Replacements in a nanobody against a conserved cytoplasmic protein from Staphylococcaceae

The target protein has the sequence: MNNEELESRLLLIKQSIDVLQEELAPNLKTKDLVLLRYGYNVDEIKQLNNYLFRLTTENKKITKSEIKSKLCEIRNLPEIPMGQVNDVLEGYRLTC

The starting nanobody, numbered sequentially along its chain, is: EVQLVESGGGLVQAGGSLRLSCVASGISLKDGFLAWYRQPPGNERDWVATIYQSMTLYADSVKGRFTVSRDNAKNTLYLQMNSLEPEDTATYYCWDLINQIWGQGTLVTVSS

Predicted complex (target, then binder):
């Protein structure tokens, strides 16, 4: 199977998951669904998980502002809508 | 109500081993960022180890001697402590990043 076929199959799978979620469970925001919905790649997910890992070593409270800032850095974007930040927090079940 | 309860502490001779447990109720430890901390007498709490899924991280002072693990069926976090030293004497706490809560702690005393 070549890369074009693989990408086509993956796109069809993602589109099918999106339709099922919208029709059957529109408010379901588990970690993998949120990451898939917003298009996080493997490197971005590793960076986010490593960041959360390091937070456990520092014994400090986390804020939405800090999470938003880190997501912008990870994704190399000047800004990320708070809706995405909230969805990521909910997917990881983080309380801020 | 969310609670973490540590157990398994006690008095042990240097070079010995202990296994600590942290049982969670009111939350699931599956997919959690979970840590062990310790507070030596008269000192601040120090980070010991963290686990997330299959990934683990250890403080340099315990690397190679301590192993953190999780049993999702029992909703329990473990800390296996081998080759214990008197400097490991502390109250050991589990920490859950998701809920930002501590357990009550379990005392480990390592005698020389």
């Amino acid at each position: 199977m070549n890369n074009e076929e693989l990408e086509s199959r993956l796109l069809l799978i993602k589109q099918s998951i999106d339709v099922l979620q919208e029709e059957l469970a529109p408010n379901l925001k588990t970690k993998d669904l949120v990451l898939l919905r917003y298009g996080y790649n493997v490197d971005e997910i590793k960076q986010l998980n490593n960041y959360l890992f390091r937070l456990t070593t520092e014994n400090k409270k986390i804020t939405k502002s800090e999470i938003k800032s880190k997501l912008c850095e990870i994704r190399n974007l000047p800004e990320i809508p708070m809706g995405q930040v909230n969805d990521v927090l909910e997917g990881y079940r983080l309380t801020c | 109500e969310v609670q973490l309860v540590e157990s398994g502490g006690g008095l042990v001779q240097a070079g010995g081993s202990l296994r600590l447990s942290c049982v969670a109720s009111g939350i699931s430890l599956k997919d959690g960022f979970l840590a062990w901390y310790r507070q030596p007498p008269g000192n601040e709490r120090d980070w010991v180890a963290t686990i997330y899924q299959s990934m683990t991280l250890y403080a340099d002072s315990v690397k190679g001697r301590f192993t953190v693990s999780r049993d999702n069926a029992k909703n329990t976090l473990y800390l296996q402590m081998n080759s214990l030293e008197p400097e490991d004497t502390a109250t050991y706490y589990c920490w859950d990043l998701i809920n930002q809560i501590w357990g009550q702690g379990t005392l480990v005393t390592v005698s020389s």

All structures and binding effects described here are computed, and none has been measured.

The first candidate, p.Phe33Val/p.Ala35Ser/p.Leu97Pro, scores far below the starting design, which serves as the reference. In that design, binder Phe33 in CDR1 rests against target Asn49, Leu52, Phe53 and Tyr92, while Leu97 in CDR3 meets target Leu52, Thr56 and Leu94. Binder Ala35 only grazes the target. Shortening both large side chains probably leaves this hydrophobic patch underfilled, although the candidate has no reliable modelled pose to show it.

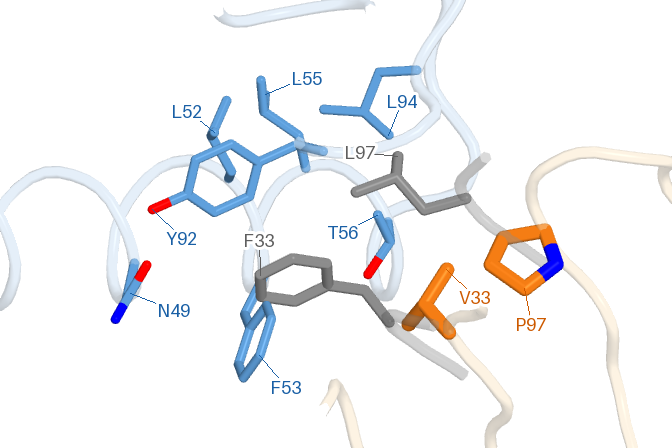
Binder p.Phe33Val/p.Leu97Pro near target Leu52, Phe53 and Leu94, with old side chains in gray, new ones in orange and target residues in blue. Only one of the repeated predictions is pictured each time, with dashes for its possible hydrogen bonds; the text counts only contacts that most of the models share.

With p.Tyr52Leu/p.Thr56Asn/p.Ile98Ala, the score falls below the reference. Binder Tyr52 in CDR2 normally hydrogen-bonds to target Lys31 and lies against target Asn49 and Phe53, and leucine cannot make that bond. Alanine also offers less surface than binder Ile98, which leans on target Arg93. Binder Thr56 has little contact to lose. The new pose is uncertain, so these explanations are inferences.

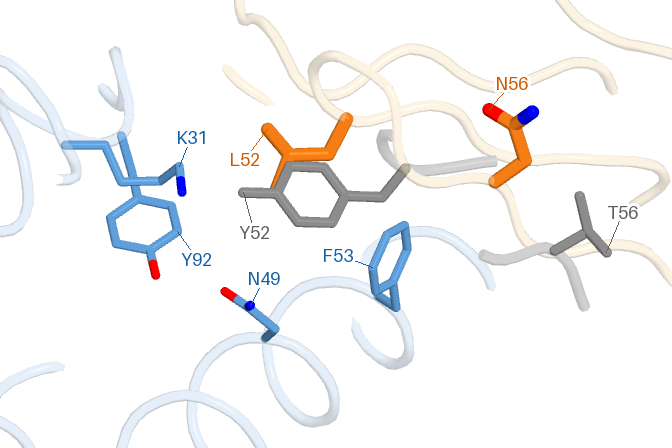
Binder p.Tyr52Leu/p.Thr56Asn beside target Lys31, Asn49 and Phe53.

The pair p.Ser28Tyr/p.Leu97Arg scores far below the reference. Binder Ser28 has no lasting contact, but arginine at 97 would bring a charge to target Leu52 and Leu94. Burying a charge is usually costly, which may explain why no dependable pose emerges.

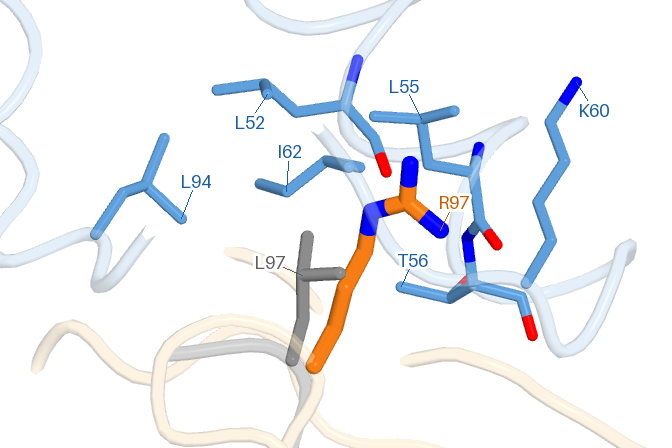
Binder p.Leu97Arg, overlaid on the reference pose, near target Leu52, Thr56 and Leu94.

Candidate p.Tyr52Phe/p.Leu97Ile scores below the reference. Phenylalanine keeps the ring but lacks the hydroxyl available to target Lys31, and isoleucine branches closer to the backbone than leucine. Either change could disturb the fit, and the pose is too uncertain to tell which.

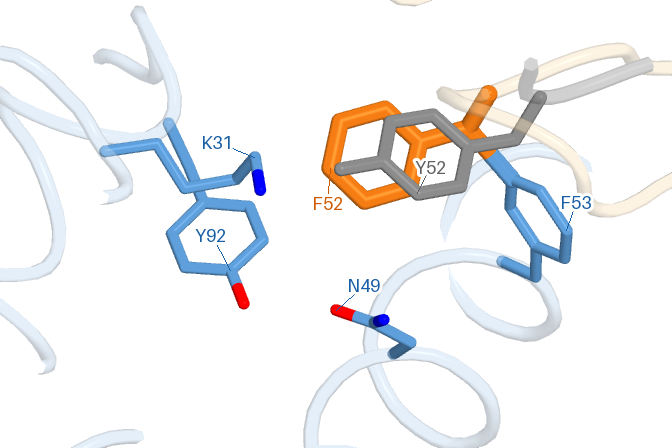
Binder p.Tyr52Phe beside target Lys31, Asn49 and Phe53.

For p.Phe33Leu/p.Ile98Val, the score is below the reference, and the binding mode is unresolved. Both side chains stay hydrophobic but shrink, presumably covering less of target Phe53 and Tyr92 from position 33 and less of target Arg93 from position 98.

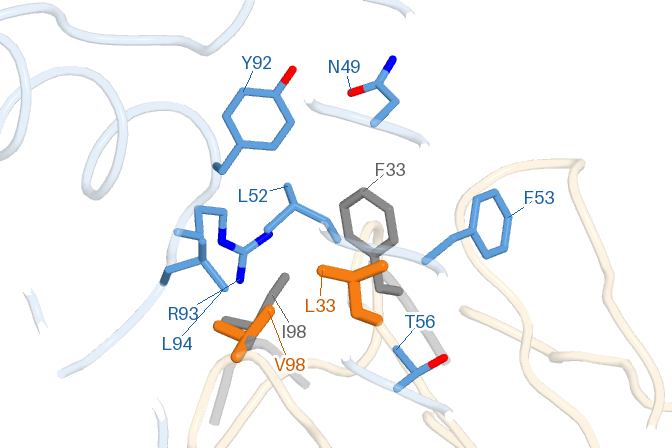
Binder p.Phe33Leu/p.Ile98Val near target Phe53, Tyr92 and Arg93.

Combining p.Phe33Gln/p.Tyr52Ile gives a score far below the reference. Both aromatic rings that meet target Asn49 and Phe53 are removed, and a polar amide takes the place of one. Lost packing is a plausible cause, though the model cannot place this binder reliably.

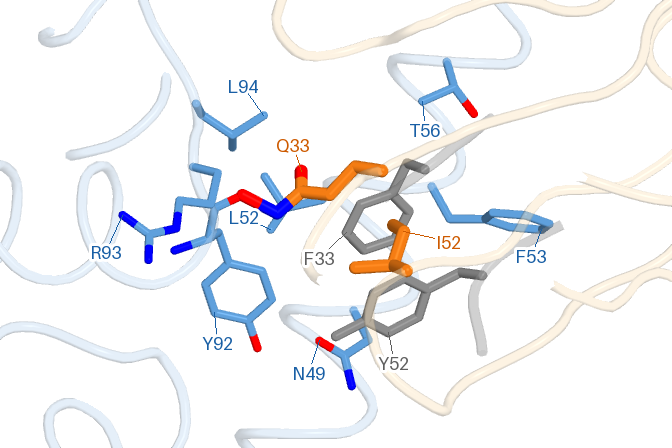
Binder p.Phe33Gln/p.Tyr52Ile near target Asn49, Leu52 and Phe53.

The replacements p.Phe33Tyr/p.Leu57Phe score below the reference. One adds a hydroxyl near target Leu52 and Tyr92, and the other enlarges a CDR2 side chain that touches target Phe53. The pose is again doubtful, but there may be little spare room at one or both sites.

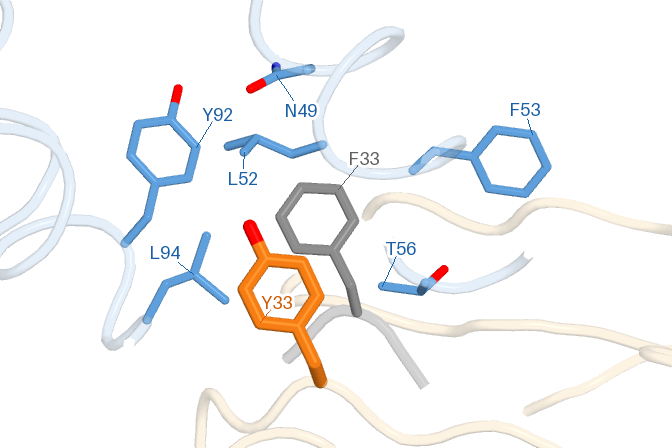
Binder p.Phe33Tyr near target Leu52, Phe53 and Tyr92.

Candidate p.Thr50Ile/p.Ile51Asn/p.Tyr52Gln scores far below the reference. Binder Thr50 sits against target Phe53 and Thr56 and hydrogen-bonds to the latter, which isoleucine cannot do. The Tyr52 ring also goes, while binder Ile51 had only marginal contact. Without a trustworthy pose, the loss cannot be divided among these CDR2 changes.

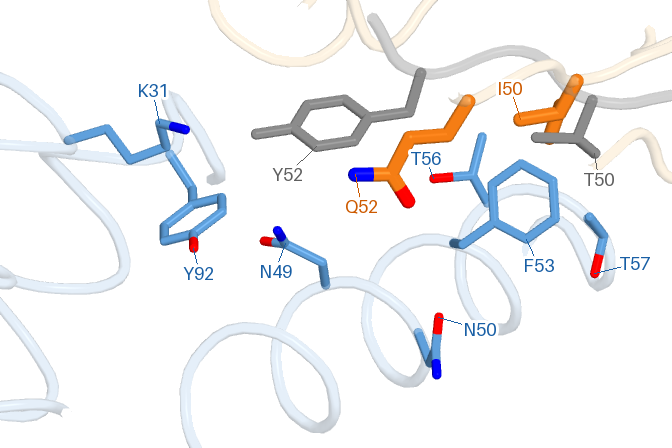
Binder p.Thr50Ile/p.Tyr52Gln near target Lys31, Phe53 and Thr56.

With p.Phe33Ala/p.Ile51Trp/p.Met55Leu, the design scores far below the reference and has no well-defined pose. Alanine removes the ring at 33, and leucine is shorter and less flexible than binder Met55, which lies on target Phe53. Tryptophan at the barely engaged position 51 might also distort CDR2.

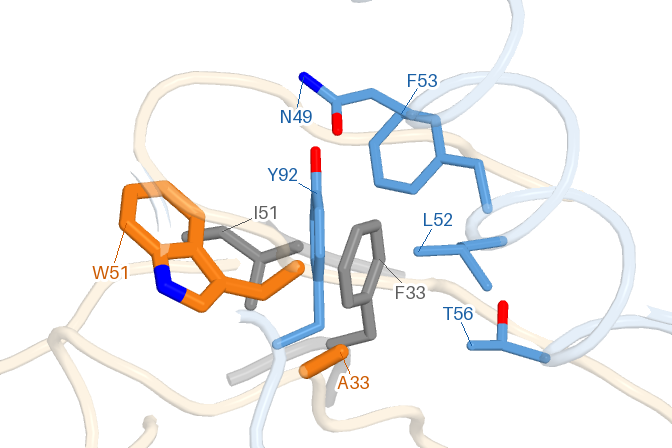
Binder p.Phe33Ala/p.Ile51Trp, overlaid on the reference pose, near target Leu52, Phe53 and Tyr92.

The score for p.Asp31Tyr/p.Tyr52Leu lies far below the reference. Binder Asp31 only brushes target Arg93, though removing its charge may matter. Leucine at 52 again gives up the bond to target Lys31. The pose is unreliable, but every candidate so far without binder Tyr52 has lost ground.

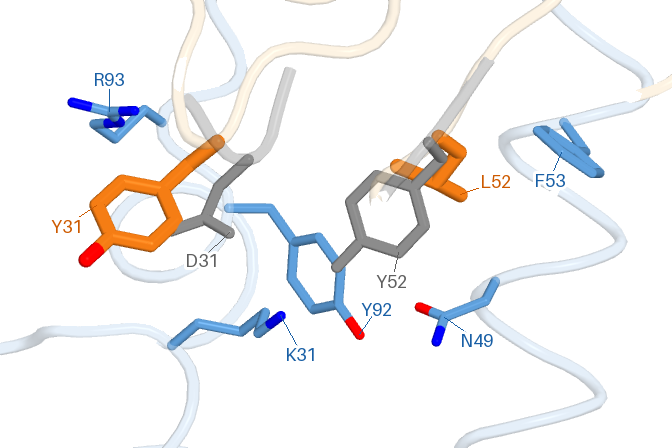
Binder p.Asp31Tyr/p.Tyr52Leu, overlaid on the reference pose, near target Lys31, Phe53 and Arg93.

Candidate p.Ala35Asn/p.Met55Phe scores far below the reference, with its placement unsettled. Asparagine adds polar bulk where alanine just reaches target Thr56, and a rigid ring replaces the adaptable methionine against target Phe53. Crowding at either site is possible.

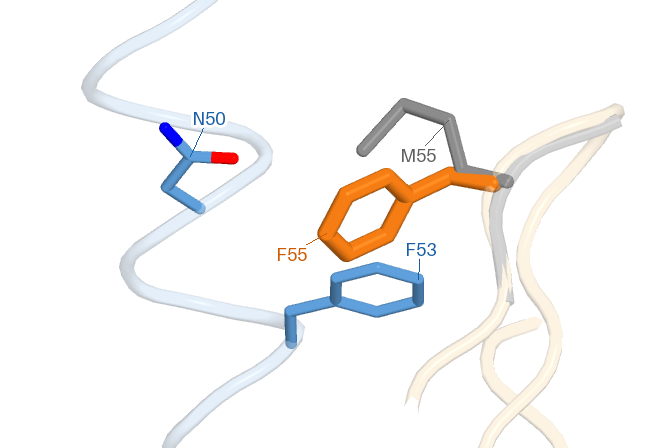
Binder p.Met55Phe, overlaid on the reference pose, beside target Asn50 and Phe53.

The pair p.Leu97Phe/p.Ile98Asn scores far above the reference. Binder Phe97 keeps the leucine's contacts with target Leu52, Thr56 and Leu94 and extends to target Leu55 and Ile62. Binder Asn98 retains the main-chain hydrogen bond to target Thr95 and adds another bond to that residue. It also bonds to the backbone of target Tyr92 and rests on target Leu94 instead of Arg93. Nearby, binder Phe33 exchanges target Asn49 for Thr56, and binder Trp95 reaches target Asn59. The ring seems to fill a hydrophobic recess while the amide satisfies a loop backbone, but their contributions cannot be separated. This candidate becomes the reference.

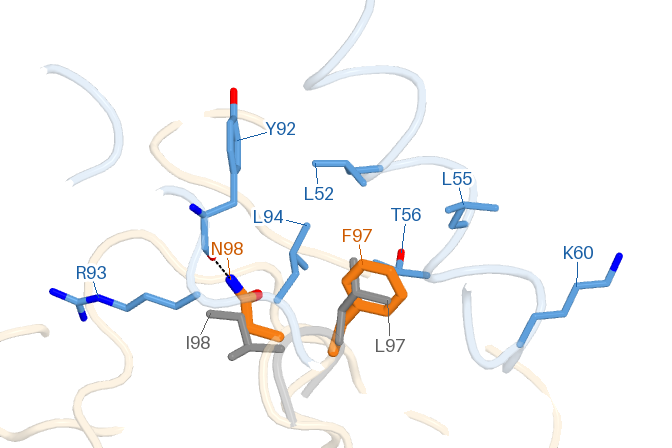
Binder p.Leu97Phe/p.Ile98Asn near target Leu55, Thr56, Tyr92 and Leu94.

Candidate p.Leu29Asp/p.Ser54Gly scores about level with the new reference. Neither original residue has a persistent contact. Binder Asp29 forms a salt bridge with target Arg93, Gly54 stays unengaged, and binder Phe33 loses target Tyr92. A salt bridge exposed to water often adds little, and the lost packing may offset it. The reference is unchanged.

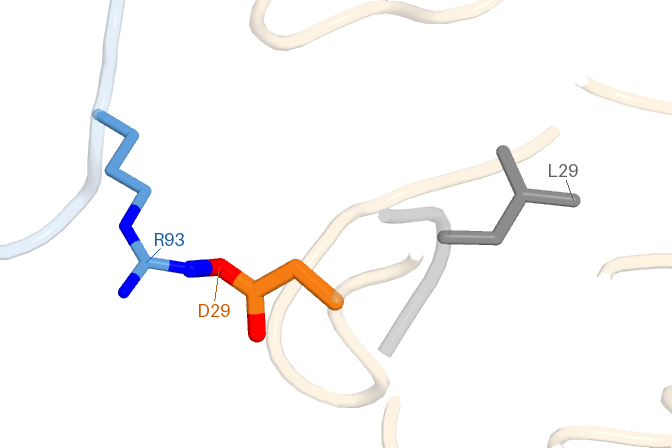
Binder p.Leu29Asp beside target Arg93.

With p.Leu57Tyr/p.Asn99Ser, the score drops far below the reference. Binder Tyr57 still meets target Phe53, while Ser99 gives up a faint contact with target Thr95. Elsewhere, binder Gln53 takes over the bond to target Lys31 from Tyr52, and binder Tyr37 and Phe97 lose packing against target Asn59 and Leu52, respectively. Binder Phe33 and Tyr52 do gain contacts, but the larger ring at 57 may shift the interface unfavorably.

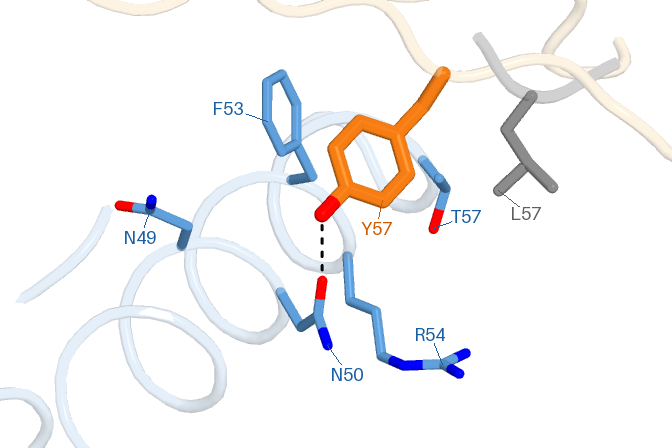
Binder p.Leu57Tyr near target Phe53, Arg54 and Thr57.

The set p.Gly32His/p.Gln53Ile/p.Leu57Ile scores above the reference. Binder His32 lies against target Arg93, where glycine had no stable contact. Ile53 remains peripheral, and Ile57 preserves the packing on target Phe53. Binder Asn98 now also rests on target Arg93 and bonds to its backbone, and binder Asn99 bonds to target Thr95, although Phe97 loses target Leu52. A closer hold on this target loop may explain the gain, which belongs to the set as a whole. All three replacements pass into the reference.

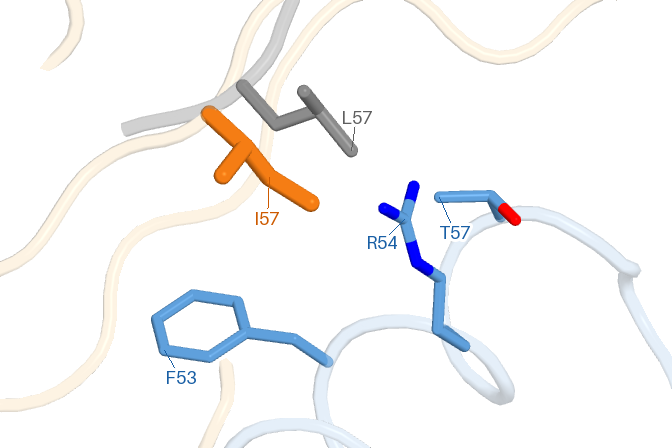
Binder p.Leu57Ile near target Phe53, Arg54 and Thr57.

Candidate p.Phe33Ala/p.Ile51Tyr scores far below this reference. Where binder Phe33 covered target Leu52, Phe53 and Thr56, alanine only skims Thr56, and binder Tyr51 finds no regular partner. Binder Tyr52 and Ile53 pick up packing near target Asn49, but the Tyr52 bond to target Lys31 disappears and contacts with target Arg93 dwindle. The missing ring is the likely cause, consistent with all the other replacements at 33.

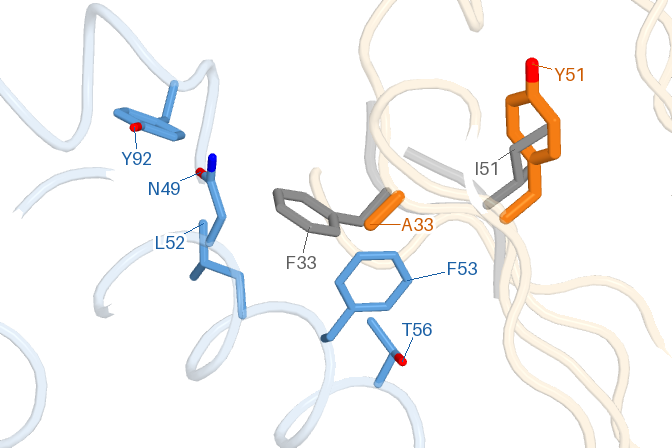
Binder p.Phe33Ala/p.Ile51Tyr near target Leu52, Phe53 and Thr56.

For p.Thr50Ile/p.Gln100Trp, the score comes in below the reference. Binder Ile50 adds packing on target Thr57 but forfeits the hydrogen bond to target Thr56. Binder Trp100 spreads over target Asn59, Lys60 and Lys61, an area glutamine scarcely reached. Meanwhile, binder Phe33, Phe97 and Asn98 lose packing on target Thr56, Ile62 and Arg93, respectively. Extra surface at the rim apparently does not repay losses at the center.

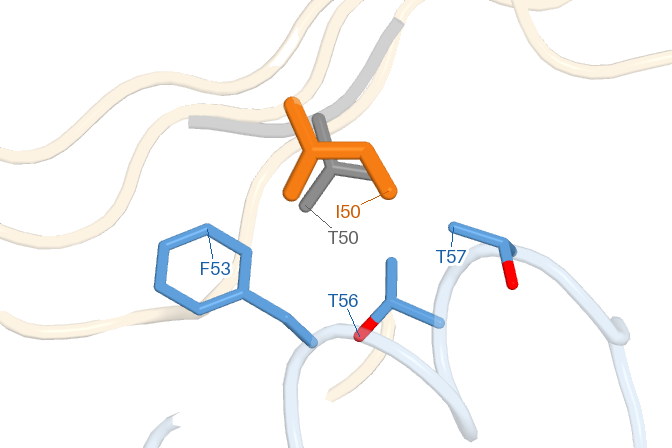
Binder p.Thr50Ile near target Phe53, Thr56 and Thr57.

The best design overall carries p.Gly32His/p.Gln53Ile/p.Leu57Ile/p.Leu97Phe/p.Ile98Asn. It scores far above the starting nanobody, and its interface is predicted with confidence.

Its sequence is: EVQLVESGGGLVQAGGSLRLSCVASGISLKDHFLAWYRQPPGNERDWVATIYISMTIYADSVKGRFTVSRDNAKNTLYLQMNSLEPEDTATYYCWDFNNQIWGQGTLVTVSS

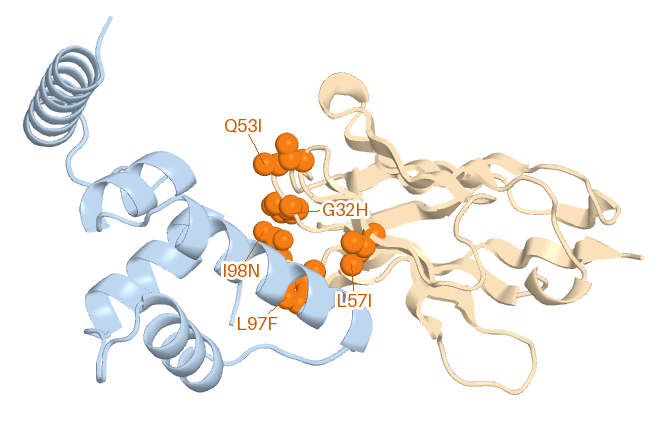
The final complex, with the target in pale blue, the binder in pale orange and side chains that differ from the start as orange spheres.

For this target, the predictions favor hydrophobic cover of the helical face from Leu52 to Thr56, supported by well-placed hydrogen bonds. On the binder, that means phenylalanine at 33 and 97, with flexible Met55 and an aliphatic residue at 57 against target Phe53. Binder Tyr52 and Thr50 combine packing with bonds to target Lys31 and Thr56, while framework Tyr37, Trp47 and Trp102 hold the stretch from target Thr56 to Asn59. The target loop from Arg93 to Thr95 is best met by small amides at binder 98 and 99, the backbone of binder Lys30, and His32 alongside.

The predictions disfavor replacing binder Phe33, Thr50 or Tyr52, placing proline or a charge at 97, and putting aromatic rings at 51, 55 or 57. Because every candidate combines replacements, these preferences are inferred from groups of changes, and those seen repeatedly at 33 and 52 are the best supported.